Scientist: How does a small protein grip a site that mixes greasy side chains, charged arginines and a glycine-rich loop with exposed backbone? That is the problem posed by pyruvate synthase subunit PorC.

The target sequence: MEKSIIISGSGGQGILLFGRLIAHTLMIEGKNVTYFPSYGAEIRGGTANCSVIVSDDLIGSPLVINPDILIVFNCPSLERFLPRLQREGVLFYDSSLITSDGCDRLSVVDETSDFHSFGVEASGKAAGLGSIRYANMVMFGALLRKTVISDLSKAEKGLRALVSERHRALIPGNLEAIKVGYEL

The starting minibinder, 65 residues long: MTKEERQKRIKLFNEAAFQYYSIIWDASPLMVEENPALVELTEEEKKRLEELKKRIEELKKELFQ

Co-folded model of the target and the binder:
């Protein structure tokens, strides 16, 4: 089994941390995993994206052209990456930020049967938890619930492995955000 | 390049990218920032980021030839 994931959004939305957390969580499953983040000038331009591949077999390329799962946090990301989503793939989008009045591409999502889509109020729920900066973790919870690529126990282990000692105090809030997303 | 050789280079790339972004995440509120220009870094951290950037770029070239 091999699954490929693209995560994309604006700088400052924790996109690259989110992709790394997915990768750490899947490595705990004992799978082969790649993580391929954007960096440098792309990040300065206010965008962030990353790719994760998980496989039972060795992975020959870190490049994801046609993802099985697409996770987007803004309209430019939806516009850029939706055409690359596999048939029968899964789209997750932050429905608090991507709306029909602000994103024409969203009408394609509403009208298609080529893939499954989940609008997650990730930023809205994160704001209710005290900061919109938790939106990436709310989205991670929804990902775990809808795709069953892993579980909450392994996600907690992944988060604890990823977070430096300096930021250990942030773990409870991030775990709560993951749980909120899982229960939506 | 063989699948085994590519997997080894992917692992080295992942390690370098993780070290690079870990420095930025540590300096970032809620670990959400990716742009080193938007966080406060020491001169030592800035120098380390430049070294890691060069290594990441070299590994990318090897992977995508």
């Amino acid at each position: 089994m091999e699954k490929s994931i693209i995560i994309s959004g604006s700088g400052g939305q924790g996109i690259l941390l989110f992709g790394r957390l997915i990768a750490h969580t899947l490595m705990i499953e004992g799978k082969n995993v790649t993580y391929f983040p954007s960096y440098g000038a792309e990040i300065r331009g206010g965008t962030a994206n990353c790719s994760v591949i998980v496989s039972d077999d060795l992975i020959g390329s870190p490049l994801v052209i046609n993802p099985d799962i697409l996770i987007v946090f803004n309209c430019p990301s939806l516009e850029r990456f939706l055409p690359r989503l596999q048939r029968e793939g899964v789209l997750f989008y932050d429905s608090s930020l991507i709306t029909s009045d602000g994103c024409d591409r969203l009408s394609v999502v509403d009208e298609t049967s080529d893939f499954h889509s989940f609008g997650v109020e990730a930023s809205g729920k994160a704001a209710g938890l005290g900061s919109i900066r938790y939106a990436n973790m709310v989205m991670f919870g929804a990902l775990l619930r809808k795709t069953v690529i892993s579980d909450l126990s392994k996600a907690e282990k992944g988060l604890r492995a990823l977070v430096s000692e300096r930021h250990r105090a942030l773990i409870p809030g991030n775990l709560e955000a993951i749980k909120v997303g899982y229960e939506l | 390049m063989t699948k085994e050789e590519r997997q080894k280079r992917i692992k080295l790339f992942n390690e370098a990218a993780f070290q690079y972004y870990s420095i930025i995440w540590d300096a970032s509120p809620l670990m959400v920032e990716e742009n080193p220009a938007l966080v406060e870094l020491t001169e030592e951290e800035k120098k380390r980021l430049e070294e890691l950037k060069k290594r990441i770029e070299e590994l990318k070239k090897e992977l995508f030839q």

Colleague: It offers two helices and a connecting loop. All the structures here are models, so every effect on binding is a prediction.

Scientist: The first round mutates the binder with P29→A + V32→I + F64→Q. What happens?

Colleague: It ranks worse, so the starting design remains the incumbent. A29 only grazes target H167 and L170. I32 keeps valine's backbone hydrogen bond to target G14 but loses its packing against G12. Q64 retains target L63 while giving up the phenylalanine's contacts with F36 and P62. Either loss could matter.

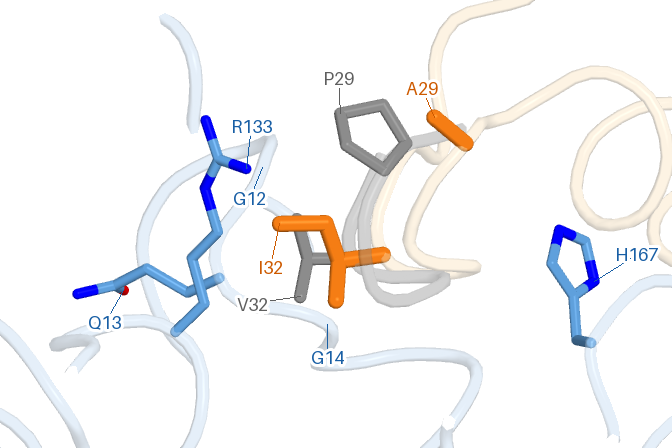
V32→I and P29→A near target G12, G14, R133 and H167, with old side chains gray, new ones orange and target residues blue. Only one of the repeated predictions is pictured each time, with dashes for its possible hydrogen bonds; only those that persist from model to model count as bonds in the text.

Scientist: What about R6→M + F64→L, one in each helix?

Colleague: The pair is predicted to be beneficial and becomes the incumbent. M6 still lies against target G60, without arginine's hydrogen bond to that backbone. L64 keeps target F36 and L63, while binder L63 takes over the contact with P62. The contacts offer no obvious reason for the gain.

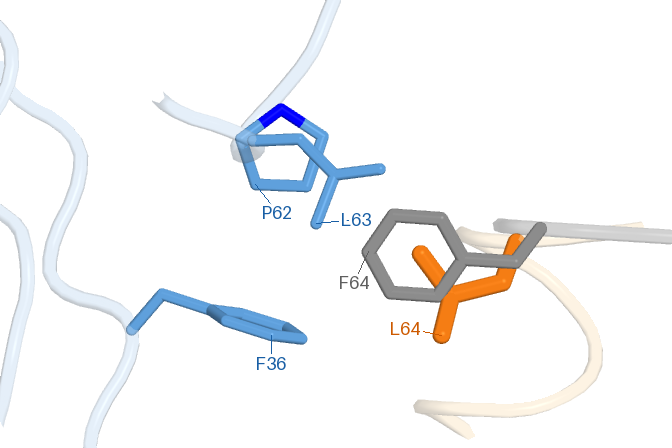
F64→L beside target F36, P62 and L63.

Scientist: And V32→I alone?

Colleague: That ranks worse and is dropped. Again the bond to target G14 survives and the G12 contact goes, while binder D26 loses its backbone bond to target H167. The glycine-rich loop seems to leave little room for an extra carbon.

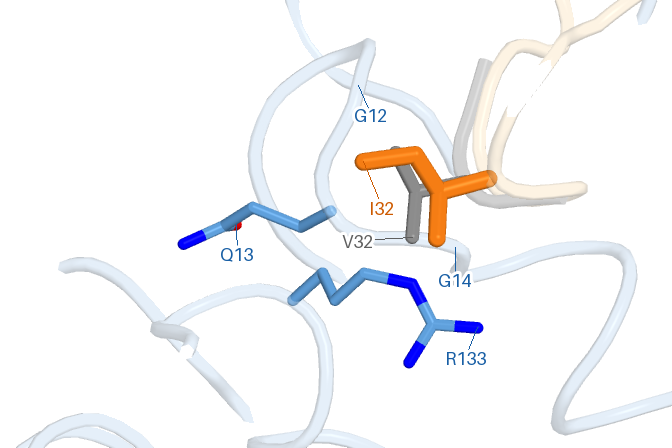
V32→I against target G12, Q13, G14 and R133.

Scientist: How does L30→G + A37→D + K53→Y fare?

Colleague: It ranks better, and all three carry forward. G30 surrenders most of leucine's packing on target R133, Y134 and L170. Two previously idle positions engage: D37 forms a salt bridge with target R44, and Y53, in the second helix, rests on target Y39 and G40. Binder D26 also gains a salt bridge to target R166. The credit cannot be divided among the mutations.

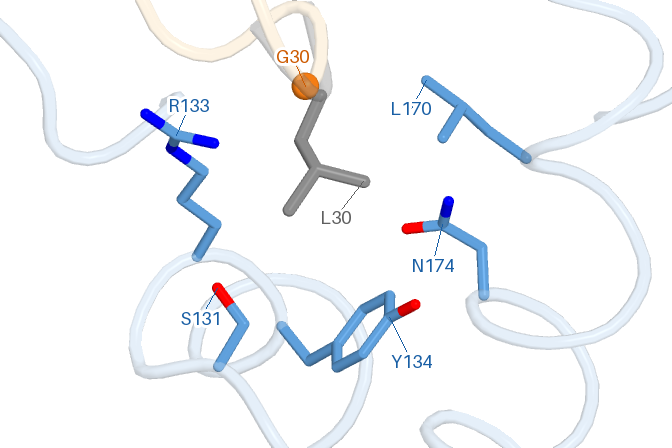
L30→G near target R133, Y134 and L170.

Scientist: Next is F13→H, in the first helix.

Colleague: This is predicted to be beneficial, giving a new incumbent. Phenylalanine simply packed against target F36 and P37. Histidine keeps F36 and adds hydrogen bonds to the target's Y35 backbone and to Y39. Neighboring binder N14 gains a bond to the backbone of target V33. A ring with polar nitrogens probably suits this strand because it can both pack and pair with exposed backbone.

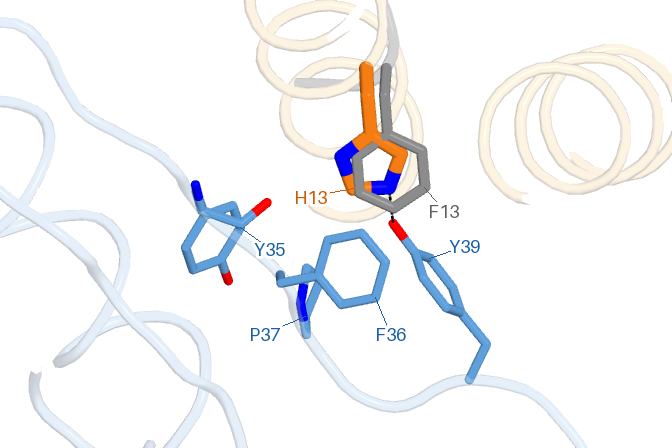
F13→H among target Y35, F36, P37 and Y39.

Scientist: What does I10→N do, a turn away?

Colleague: It is predicted to be neutral, so I10 stays. Isoleucine packs on target T34 and I59; asparagine keeps T34 and hydrogen-bonds to the backbone of I59 and G60. The new bonds may only repay the lost packing and the cost of stripping water from an amide.

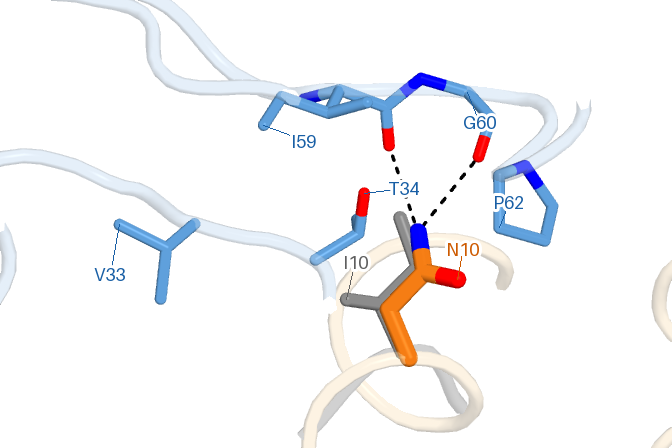
I10→N near target T34, I59 and G60.

Scientist: How about A27→E + E34→K + K60→G?

Colleague: It ranks far worse and is discarded. The modelled complex is too uncertain to assign new contacts. In the incumbent, A27 just brushes target R166, K60 lies on target F36, and E34 hydrogen-bonds to the backbone of target G12, G14 and I15. Such a cradle of backbone NH groups typically welcomes an anion, making lysine a likely culprit, though glycine could also loosen the second helix.

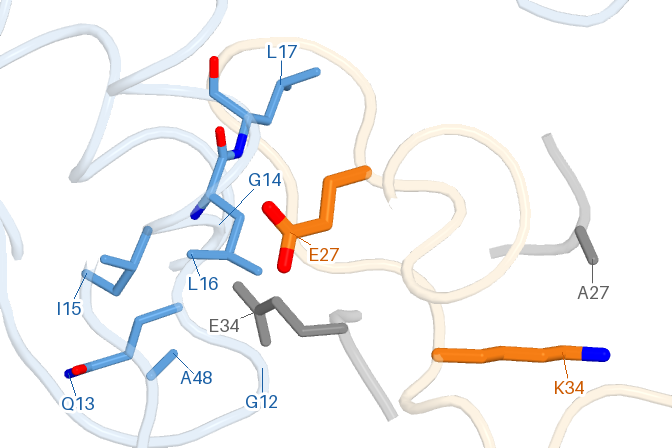
E34→K and A27→E laid onto the incumbent's pose, with target G12 through L17 and A48.

Scientist: And H13→Y + D26→Y + K60→E?

Colleague: This set is predicted to be strongly deleterious, with no reliable placement on the target, so the incumbent stands. It replaces the histidine that bonds to target Y35 and Y39, the aspartate whose side chain engages target S164 and R166, and the lysine on target F36. Bulky tyrosines may not fit those polar sites, but no single mutation can be blamed.

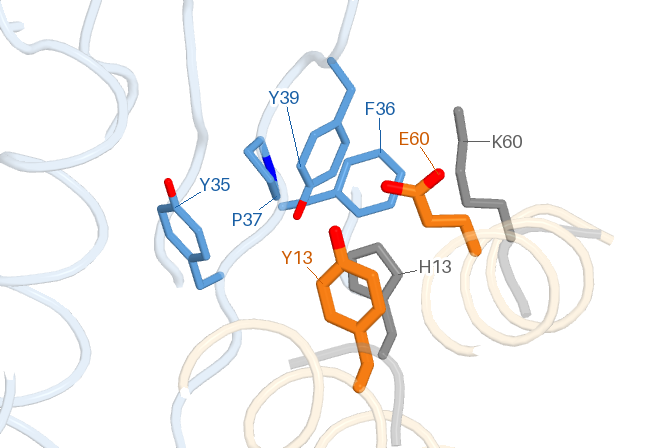
H13→Y and K60→E with target Y35, F36, P37 and Y39.

Scientist: What comes of D37→F, in the binder's loop?

Colleague: The ranking is about level, and D37 is retained. Phenylalanine packs against target R44 where aspartate both packed and formed a salt bridge. That charge pair therefore looks dispensable, perhaps because an aromatic face is also a reasonable partner for arginine.

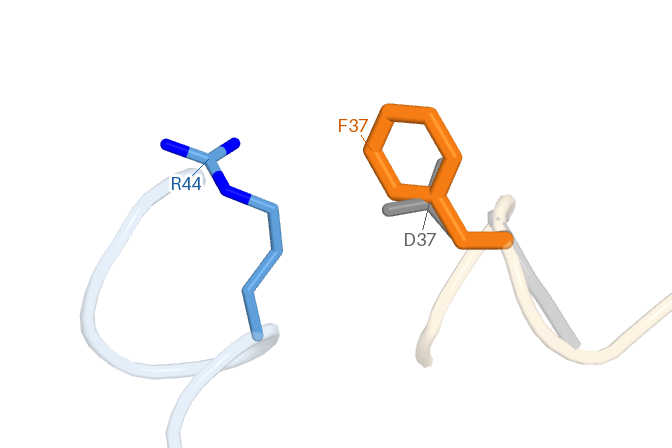
D37→F beside target R44.

Scientist: Then E34→D + I56→F?

Colleague: The combination is predicted to be deleterious and is set aside. D34 still touches target L16 and I43, but glutamate's bonds to the G12, G14 and I15 backbone all disappear. Meanwhile position 56 shifts its contact from target Y39 to P37. Aspartate has the same charge but is one carbon shorter, so it probably cannot reach the cradle, although F56 may contribute to the decline.

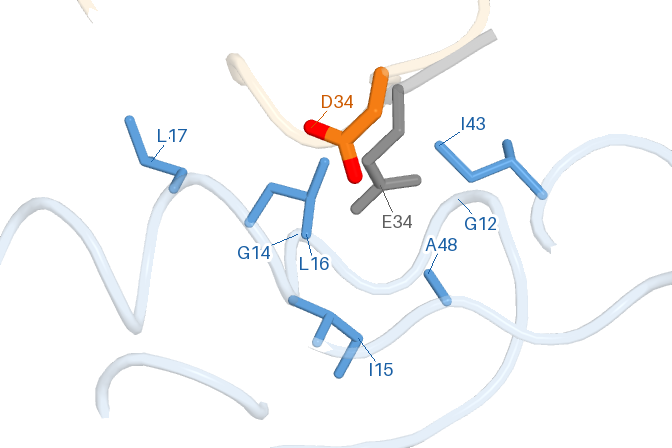
E34→D near target G12, G14, I15, L16 and I43.

Scientist: What is the prediction for M6→Y + S28→N?

Colleague: It ranks worse, and neither is kept. Y6 lies on target G60 as methionine did, and N28 makes a backbone hydrogen bond to target H167, which serine hardly reached. However, binder K3 and E4 both leave target L58. The larger ring may displace the start of the helix, though these two mutations are not separated.

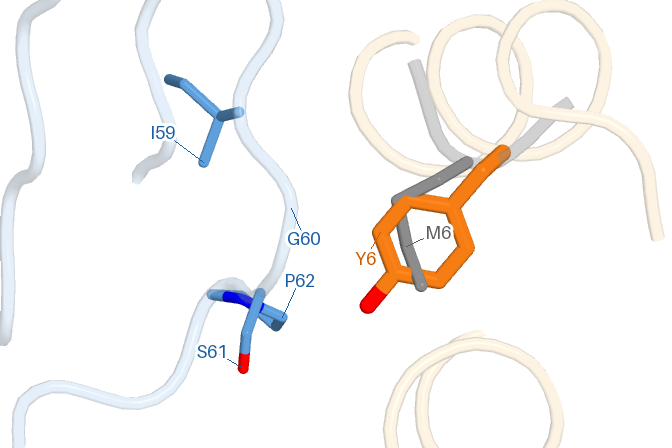
M6→Y beside target I59, G60, S61 and P62.

Scientist: How does Y21→S do, in the first helix?

Colleague: By itself it ranks far worse, so Y21 remains. Tyrosine packs among target L16, P37 and Y39 and hydrogen-bonds to the S38 backbone. Serine makes only a glancing contact with target Y35. It has a hydroxyl too, but presumably lacks both the bulk to fill this space and the reach to make that bond.

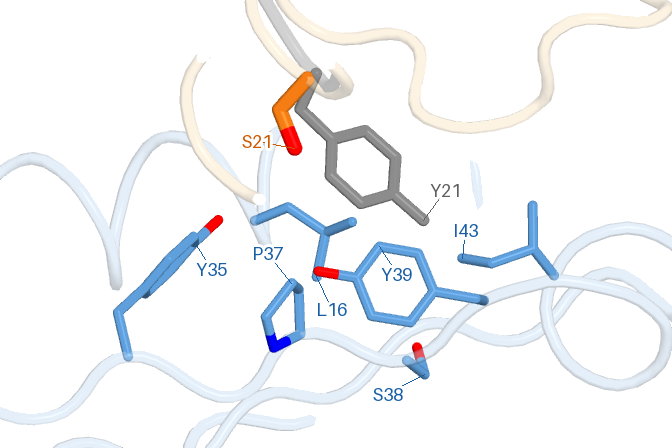
Y21→S among target L16, Y35, P37, S38 and Y39.

Scientist: And M6→R + H13→F + E34→D?

Colleague: Together they are predicted to be deleterious, leaving the incumbent in place. R6 regains its bond to the target G60 backbone. F13 packs on target F36 and P37 without histidine's hydrogen bonds, and D34 again misses the glycine-rich backbone. This fits the earlier results at positions 13 and 34 without isolating either.

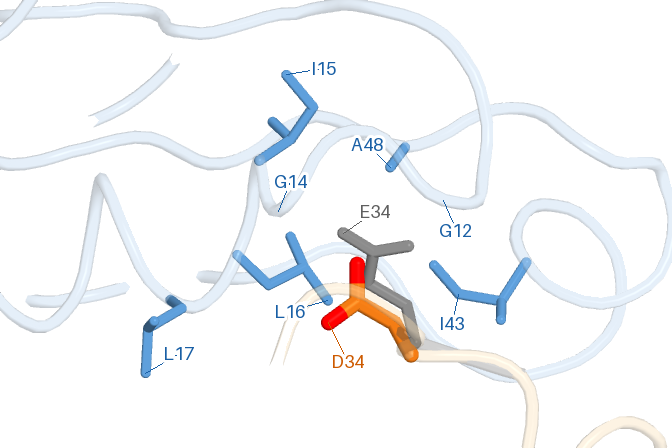
E34→D with target G12, G14, I15, L16 and A48.

Scientist: What about F18→Y + N35→M?

Colleague: That ranks worse and is not adopted. Y18 keeps target R20 but loses phenylalanine's contact with L162. M35 touches target I43 and R44 just as asparagine did, yet adjacent binder E34 stops packing on target I43 and A48. Either an ill-suited hydroxyl beside leucine or a disturbed binder loop could be responsible.

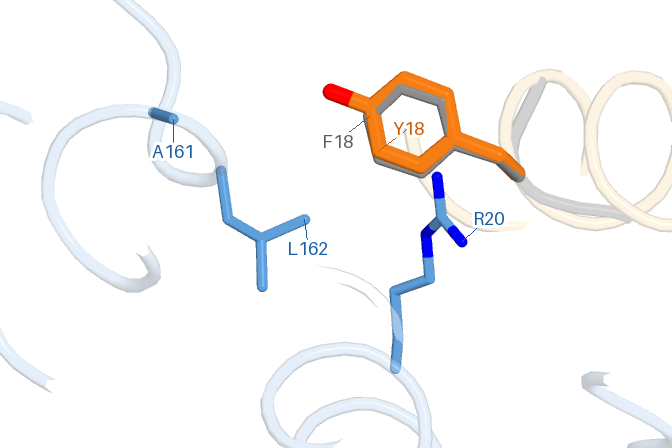
F18→Y near target R20, A161 and L162.

Scientist: And L64→F?

Colleague: The prediction is neutral, so L64 stays. Phenylalanine adds target P62 to leucine's contacts with F36 and L63, while binder K60 leaves target F36. Either hydrophobe seems to serve, which hints that R6→M supplied the gain when it came with F64→L. Binder H13 also loses its bond to target Y39 here, suggesting that this bond is not essential.

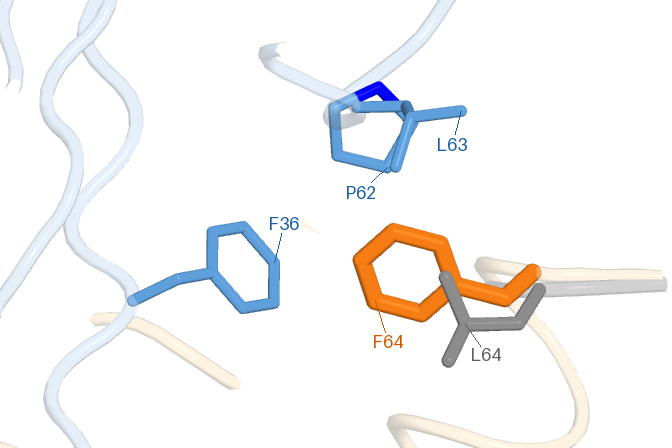
L64→F beside target F36, P62 and L63.

Scientist: Which design comes out best overall?

Colleague: The one carrying R6→M + F13→H + L30→G + A37→D + K53→Y + F64→L. It ranks far better than the start, and its interface is modelled with confidence.

Its sequence: MTKEEMQKRIKLHNEAAFQYYSIIWDASPGMVEENPDLVELTEEEKKRLEELYKRIEELKKELLQ

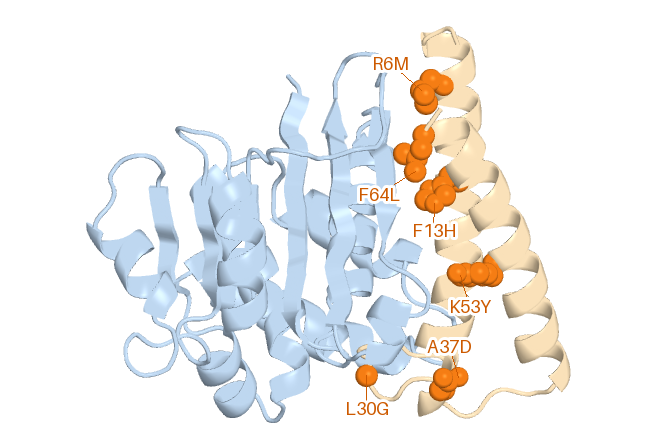
The whole final complex, with the target pale blue, the binder pale orange and side chains that differ from the start as orange spheres.

Scientist: So what does this target want from a binder?

Colleague: The predictions favor packing combined with hydrogen bonds to the target's backbone. The single mutations give the clearest guidance: a large tyrosine at binder position 21 among target L16, P37 and Y39, histidine over phenylalanine at 13 beside the Y35 strand, and valine over isoleucine at 32 against the glycine-rich loop.

The combined mutations point, less firmly, to glutamate at 34 reaching into that loop, aspartate at 26 by target S164 and R166, phenylalanine at 18 against target L162, and methionine at 6 on target G60. Binder W25 and M31 also pack extensively around target L17, though neither is varied. There is latitude at 10 for isoleucine or asparagine, at 37 for aspartate or phenylalanine, and at 64 for leucine or phenylalanine.

On these predictions, avoid shrinking Y21, enlarging V32, and shortening E34 or reversing its charge. Be cautious with K60 as well, since both variants that replace it rank far worse, albeit alongside other mutations.